Interviewer: The target is a helicase-associated domain-containing protein from Prevotellaceae: MTQDERWMTKYNEVVEFIESNHRNPSKHRIEEHDMLNWLKANRKRMNAGELKPERVELFNRLLAMCEQHKHINQWK

The starting nanobody, numbered sequentially along its chain, is: QVQLVETGGGLVQAGGSLRLSCAASGRTSRLLNMAWFRQAPGTEREFVALIQFLGGAKYADSVKGRFVISRDNDKNMAYLQMNSLKSEDTAIYYCGASNSLSVRLALRAEFQDYWGQGTQVTVSS

In silico complex, binder last:
Amino acid sequence: MTQDERWMTKYNEVVEFIESNHRNPSKHRIEEHDMLNWLKANRKRMNAGELKPERVELFNRLLAMCEQHKHINQWK
Amino acid sequence: QVQLVETGGGLVQAGGSLRLSCAASGRTSRLLNMAWFRQAPGTEREFVALIQFLGGAKYADSVKGRFVISRDNDKNMAYLQMNSLKSEDTAIYYCGASNSLSVRLALRAEFQDYWGQGTQVTVSS
Repeated sequence: MTQDERWMTKYNEVVEFIESNHRNPSKHRIEEHDMLNWLKANRKRMNAGELKPERVELFNRLLAMCEQHKHINQWK
Repeated sequence: QVQLVETGGGLVQAGGSLRLSCAASGRTSRLLNMAWFRQAPGTEREFVALIQFLGGAKYADSVKGRFVISRDNDKNMAYLQMNSLKSEDTAIYYCGASNSLSVRLALRAEFQDYWGQGTQVTVSS
């Protein structure tokens, strides 16, 4: 499995999580920390200009999805 | 807009191989998913294979191990290598493309944003 395929696997896991649960991964649930850490790491690399251009485009679309679910929970 | 054009269809003997190509032109920077579907007379368009922008392929069970999807993002091309062809693979093959983040939706014909015109594949015994 190539580095890009590994990255896409994690990307798809996060998308599938949000679709299935209708919310973003939570820092308050230990089993969801891996997805959060992956999101944070990619955000940091993107902000530092170190994320591959092709990944930046995909990651920005995922961030837009996350923004849409930021306030979709069981009434805060 | 995006135009998709399929090439590589034709007549081939059972057990043979064929390679389909799909060329995308126009505003292609938004093609997250490229896919192949097929339609035999009297049937609905059925999913064959999907490839995401950075790799990651999905296949219909009926073609797993025989077909290989790939893409070349620099050329805006997707390919379907079809090996060990059977008579039941006879169909019009369509290239589709979608910008859905959901792989599950990208496997469905009704969620494709763009379609090609199709190329005929005929497998003879």

Designer: Every structure and binding outcome here is a computed prediction, not a measurement.

Interviewer: Is R104L, in the binder's CDR3, predicted to improve on the starting design?

Designer: No, it is a step backward, with no reliable docked structure. R104 has no consistent target contact in the parent, so contacts don't explain the loss.

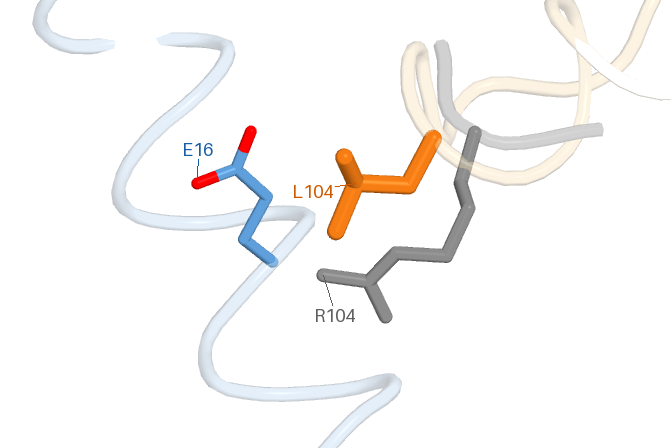
R104L beside target E16, with the old side chain gray, the new one orange and target residues blue. The close-ups each come from a single predicted structure, whose polar contacts are dashed; the text counts only contacts that most of the models share.

Interviewer: What does F53H, in CDR2, do to affinity?

Designer: It reduces predicted affinity. The parent's F53 rests against target E54, while the variant has no dependable pose. The smaller, more polar histidine may replace that packing poorly.

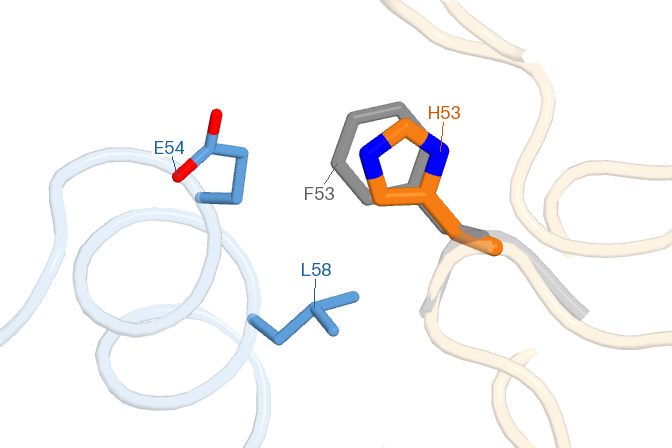
F53H with target E54 and L58.

Interviewer: How does G55P, in the same loop, change binding?

Designer: It erodes predicted binding. Binder G55 only grazes target E5 and M8, and with proline the placement becomes uncertain. The loop may need glycine's backbone freedom.

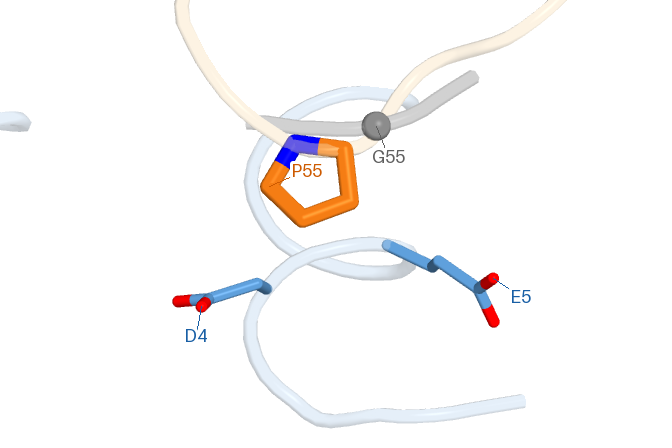
G55P with target D4 and E5.

Interviewer: Is the nanobody a worse binder after N99E, in CDR3?

Designer: No, it is predicted to bind far better, and this becomes the parent. N99 just brushes target R61, whereas E99 forms a backbone hydrogen bond with it. A negative charge plausibly suits that arginine too. The gain comes although binder L32 loses its packing on R61, and binder L101 its packing on target M65.

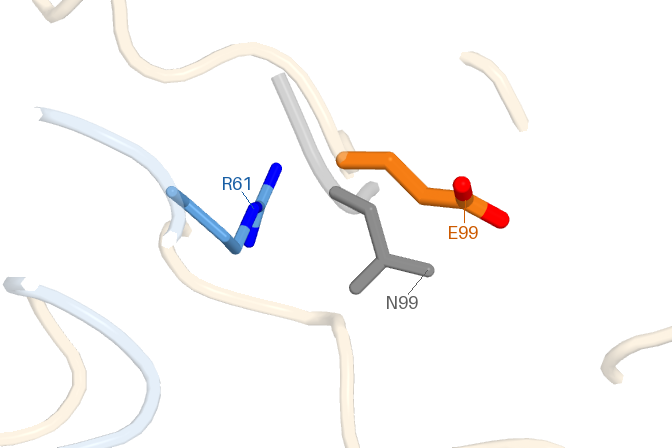
N99E with target R61.

Interviewer: Would S102E, also in CDR3, make it bind any differently?

Designer: Yes, far more weakly, by prediction. S102 hydrogen-bonds to target E19, and the variant finds no convincing pose. Glutamate probably forfeits that bond while bringing two negative charges together.

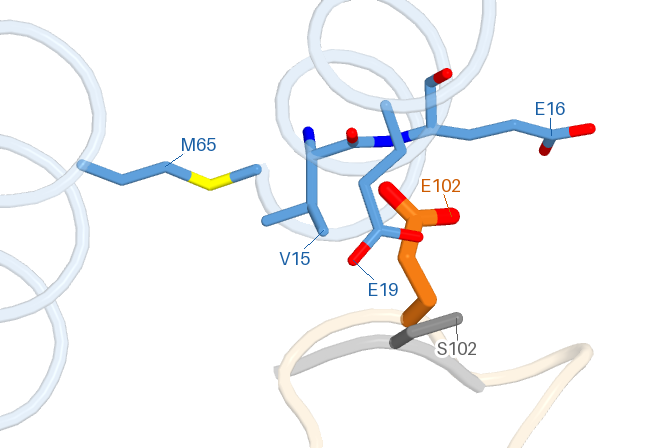
S102E laid onto the parent's pose, with target V15, E16, E19 and M65.

Interviewer: What is the impact of S102D on binding strength?

Designer: Predicted strength drops sharply. Again, serine's bond to target E19 gives way to an uncertain pose. Shortening the acid doesn't help, presumably because it still repels E19 and cannot donate a hydrogen bond.

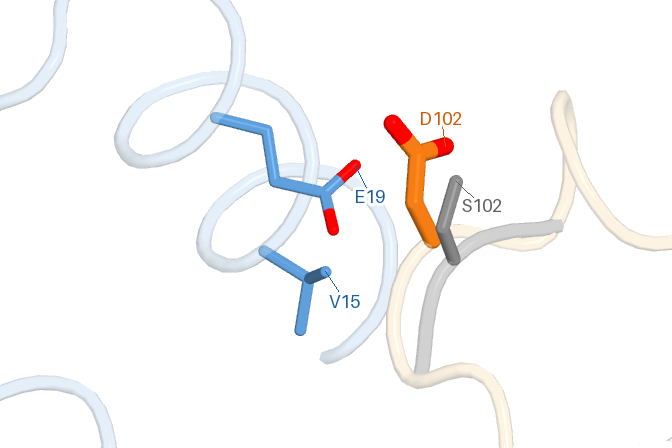
S102D laid onto the parent's pose, with target V15 and E19.

Interviewer: Is V103L, next along the loop, expected to improve on the parent?

Designer: Yes, it is an improvement, and it is carried forward. Both valine and leucine make only glancing contact with target N12, so the contacts leave the gain unexplained.

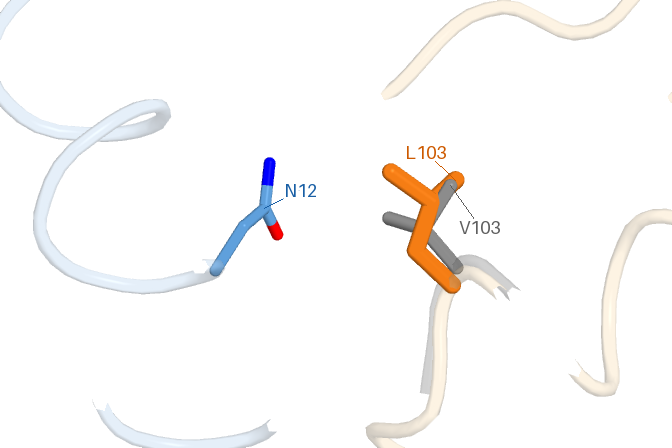
V103L with target N12.

Interviewer: What does L105K, in CDR3, do to affinity?

Designer: It leaves predicted affinity about the same, so the parent stays. Lysine, like leucine, merely skims target E19. Opposite charges could attract, but no salt bridge appears.

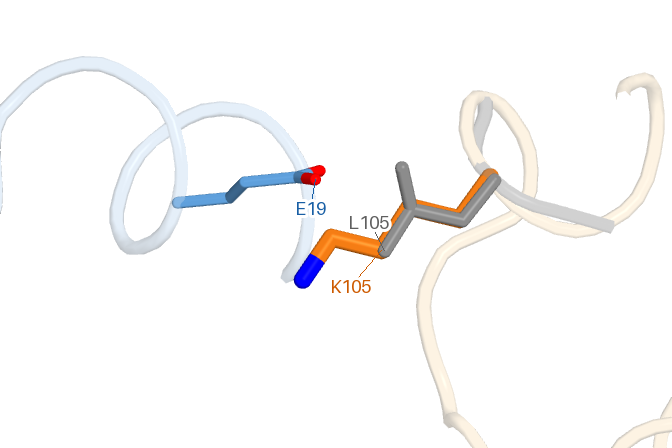
L105K with target E19.

Interviewer: How does G55N, back in CDR2, change binding?

Designer: It erodes predicted binding severely. Asparagine keeps glycine's faint contact with target E5 but loses the one with M8. That small difference hardly explains the drop, though there may be little room for a side chain here.

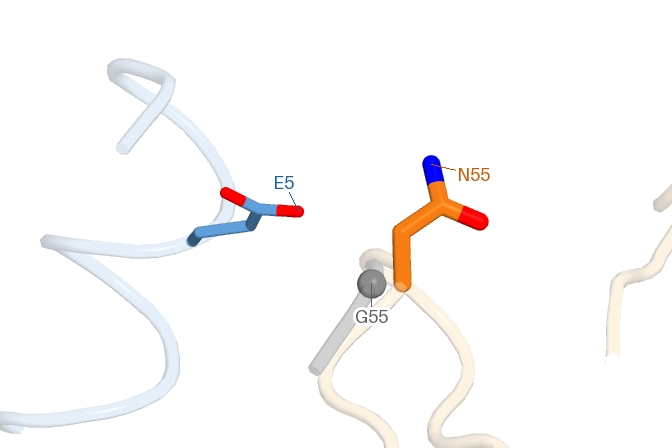
G55N with target E5.

Interviewer: Is it a worse binder after S100G, in CDR3?

Designer: No, it is modelled to bind about the same, and the parent is kept. Either residue lightly touches target R61, suggesting the hydroxyl matters little. Binder R30, in CDR1, gains a salt bridge with target E57, without a net benefit.

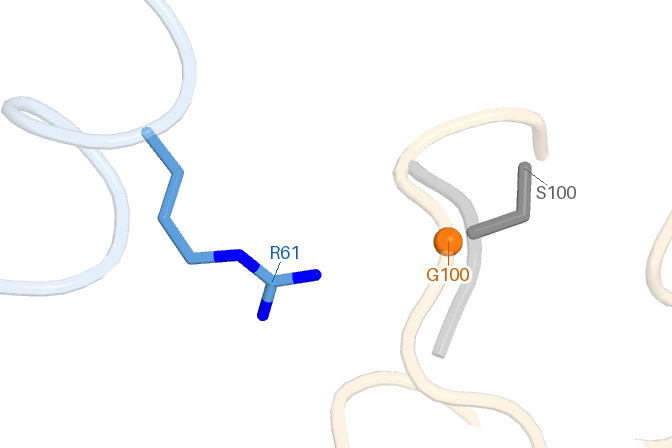
S100G with target R61.

Interviewer: Would L54N, in CDR2, make it bind any differently?

Designer: Yes, the prediction is far weaker binding, with no trustworthy pose. Binder L54 nestles against target W7, M8, E54 and L58. That patch is largely hydrophobic, and a small polar amide probably covers it badly.

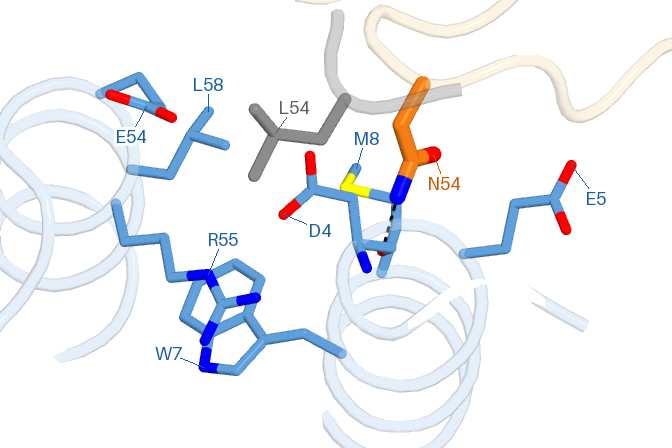
L54N with target D4, E5, W7, M8, E54, R55 and L58.

Interviewer: What is the impact of G55H on binding strength?

Designer: Predicted strength decreases. Histidine grazes target E5 but loses glycine's slight touch on M8, and new packing of binder R104 on target E19 doesn't compensate. Together with proline and asparagine, this suggests the loop needs glycine's small size or flexibility.

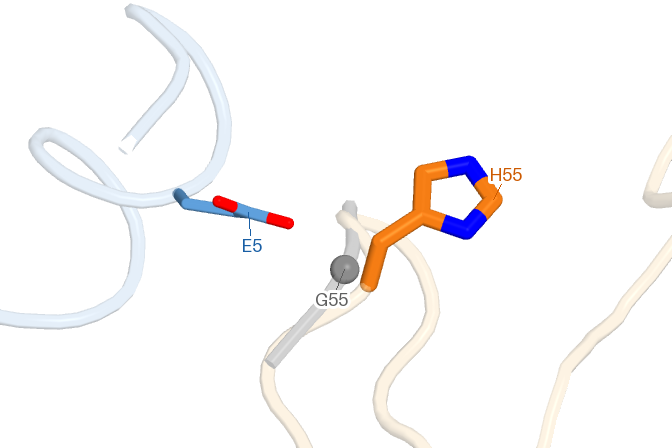
G55H with target E5.

Interviewer: Is L32V, in CDR1, predicted to be an improvement?

Designer: No, it is a setback. L32 packs against target M8 and L58, whereas valine only brushes M8 and R61. Binder L103 settles against target N12, but the shorter valine seems to leave the hydrophobic surface underfilled.

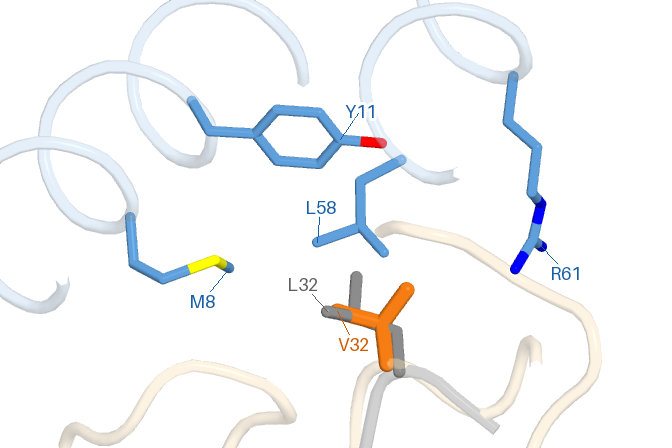
L32V with target M8, Y11, L58 and R61.

Interviewer: What does S102Y do to affinity?

Designer: It greatly reduces computed affinity. Tyrosine lies against target V15, E19 and M65, but serine's hydrogen bond to E19 is gone, and binder L101 loses its packing on V15. The ring may crowd its neighbor. Since both acids also fare badly, the site appears to want a small hydrogen-bond donor.

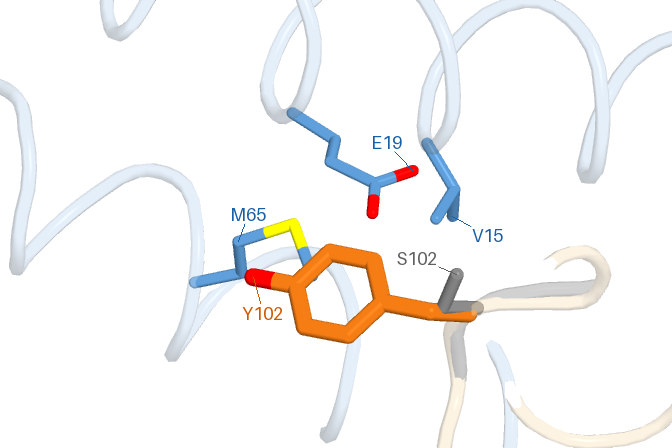
S102Y with target V15, E19 and M65.

Interviewer: How does E99Q change binding?

Designer: It weakens predicted binding. Glutamine keeps the backbone hydrogen bond to target R61, while binder L32 loses its packing on target M8. The two side chains are similar in shape, so I infer that glutamate's charge contributes beyond that bond.

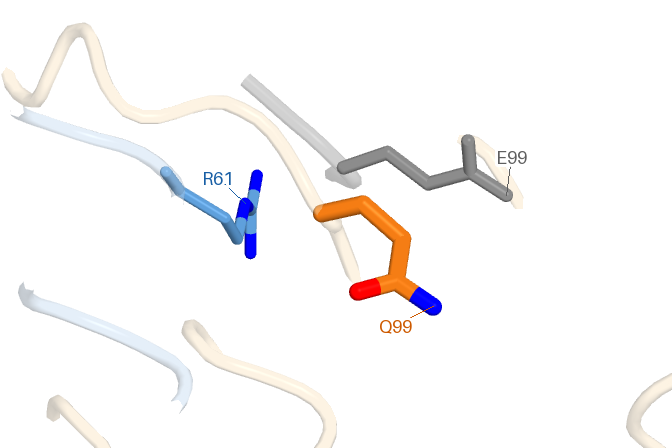
E99Q with target R61.

Interviewer: Is it a worse binder after L54F?

Designer: Yes, it is expected to bind worse. Phenylalanine keeps leucine's contacts with target W7, M8, E54 and L58, and adds D4 and R55. Touching more residues need not mean fitting better, and the ring may be too bulky. It costs less than asparagine, consistent with a preference for hydrophobic side chains.

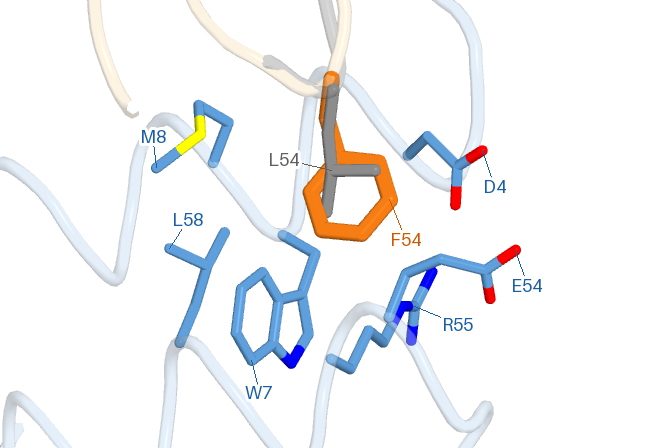
L54F with target D4, W7, M8, E54, R55 and L58.

Interviewer: Would G56V, in CDR2, make it bind any differently?

Designer: Yes, more strongly in the prediction, so it is kept. G56 scarcely reaches target E5, while valine packs against both E5 and M8, plausibly extending the hydrophobic cover over the methionine. Binder R30 also gains a salt bridge with target E57, though that accompanies S100G without a benefit.

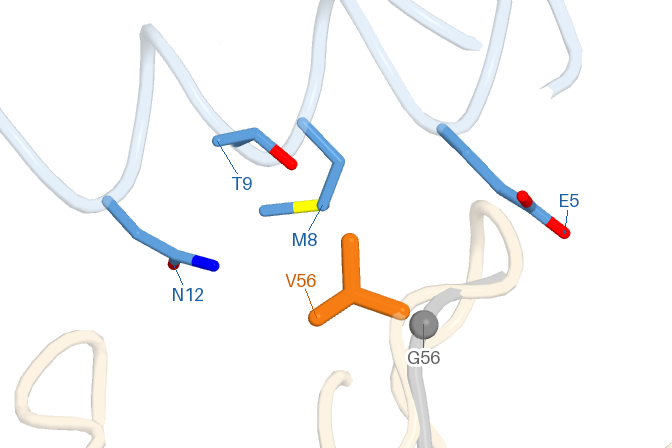
G56V with target E5, M8, T9 and N12.

Interviewer: Which design comes out best overall?

Designer: G56V+N99E+V103L, which is predicted to bind far better than the start and has a confidently modelled interface. Its sequence is: QVQLVETGGGLVQAGGSLRLSCAASGRTSRLLNMAWFRQAPGTEREFVALIQFLGVAKYADSVKGRFVISRDNDKNMAYLQMNSLKSEDTAIYYCGASESLSLRLALRAEFQDYWGQGTQVTVSS

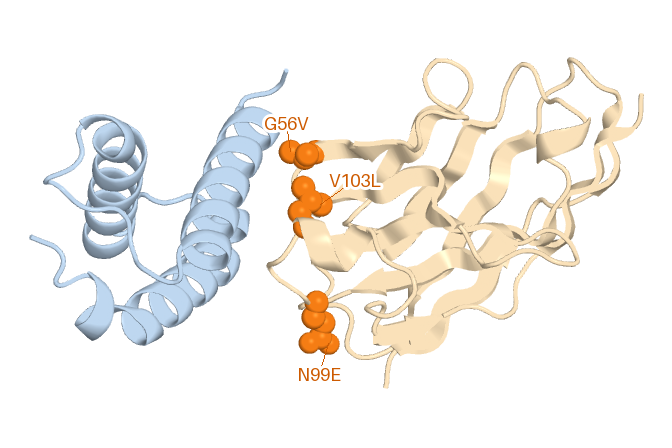
The whole final complex, target pale blue and binder pale orange, with side chains that differ from the start as orange spheres.

Interviewer: What does this target want from a binder?

Designer: The predictions favor well-fitted aliphatic side chains on its helical face. Binder L54 covers target D4, W7, M8 and L58, binder L32 meets M8 and L58, and binder V56 meets E5 and M8. Binder L101 lies against target Y11, V15 and R61, although no variant tests it.

Around that packing, they favor matched polar partners: glutamate at binder position 99 near target R61, and serine at 102 bonding to target E19. In the final model, binder Q52 also hydrogen-bonds to target N12, and binder R30 and R104 form salt bridges with target E57 and E19, respectively. Elsewhere in the binder, the predictions prefer F53, G55 and L103, while 100 and 105 tolerate the one substitution tried at each.

They argue against acids or a bulky ring at binder position 102, a polar amide or an aromatic ring at 54, shortening L32, removing the charge at 99 or 104, and replacing the glycine at 55.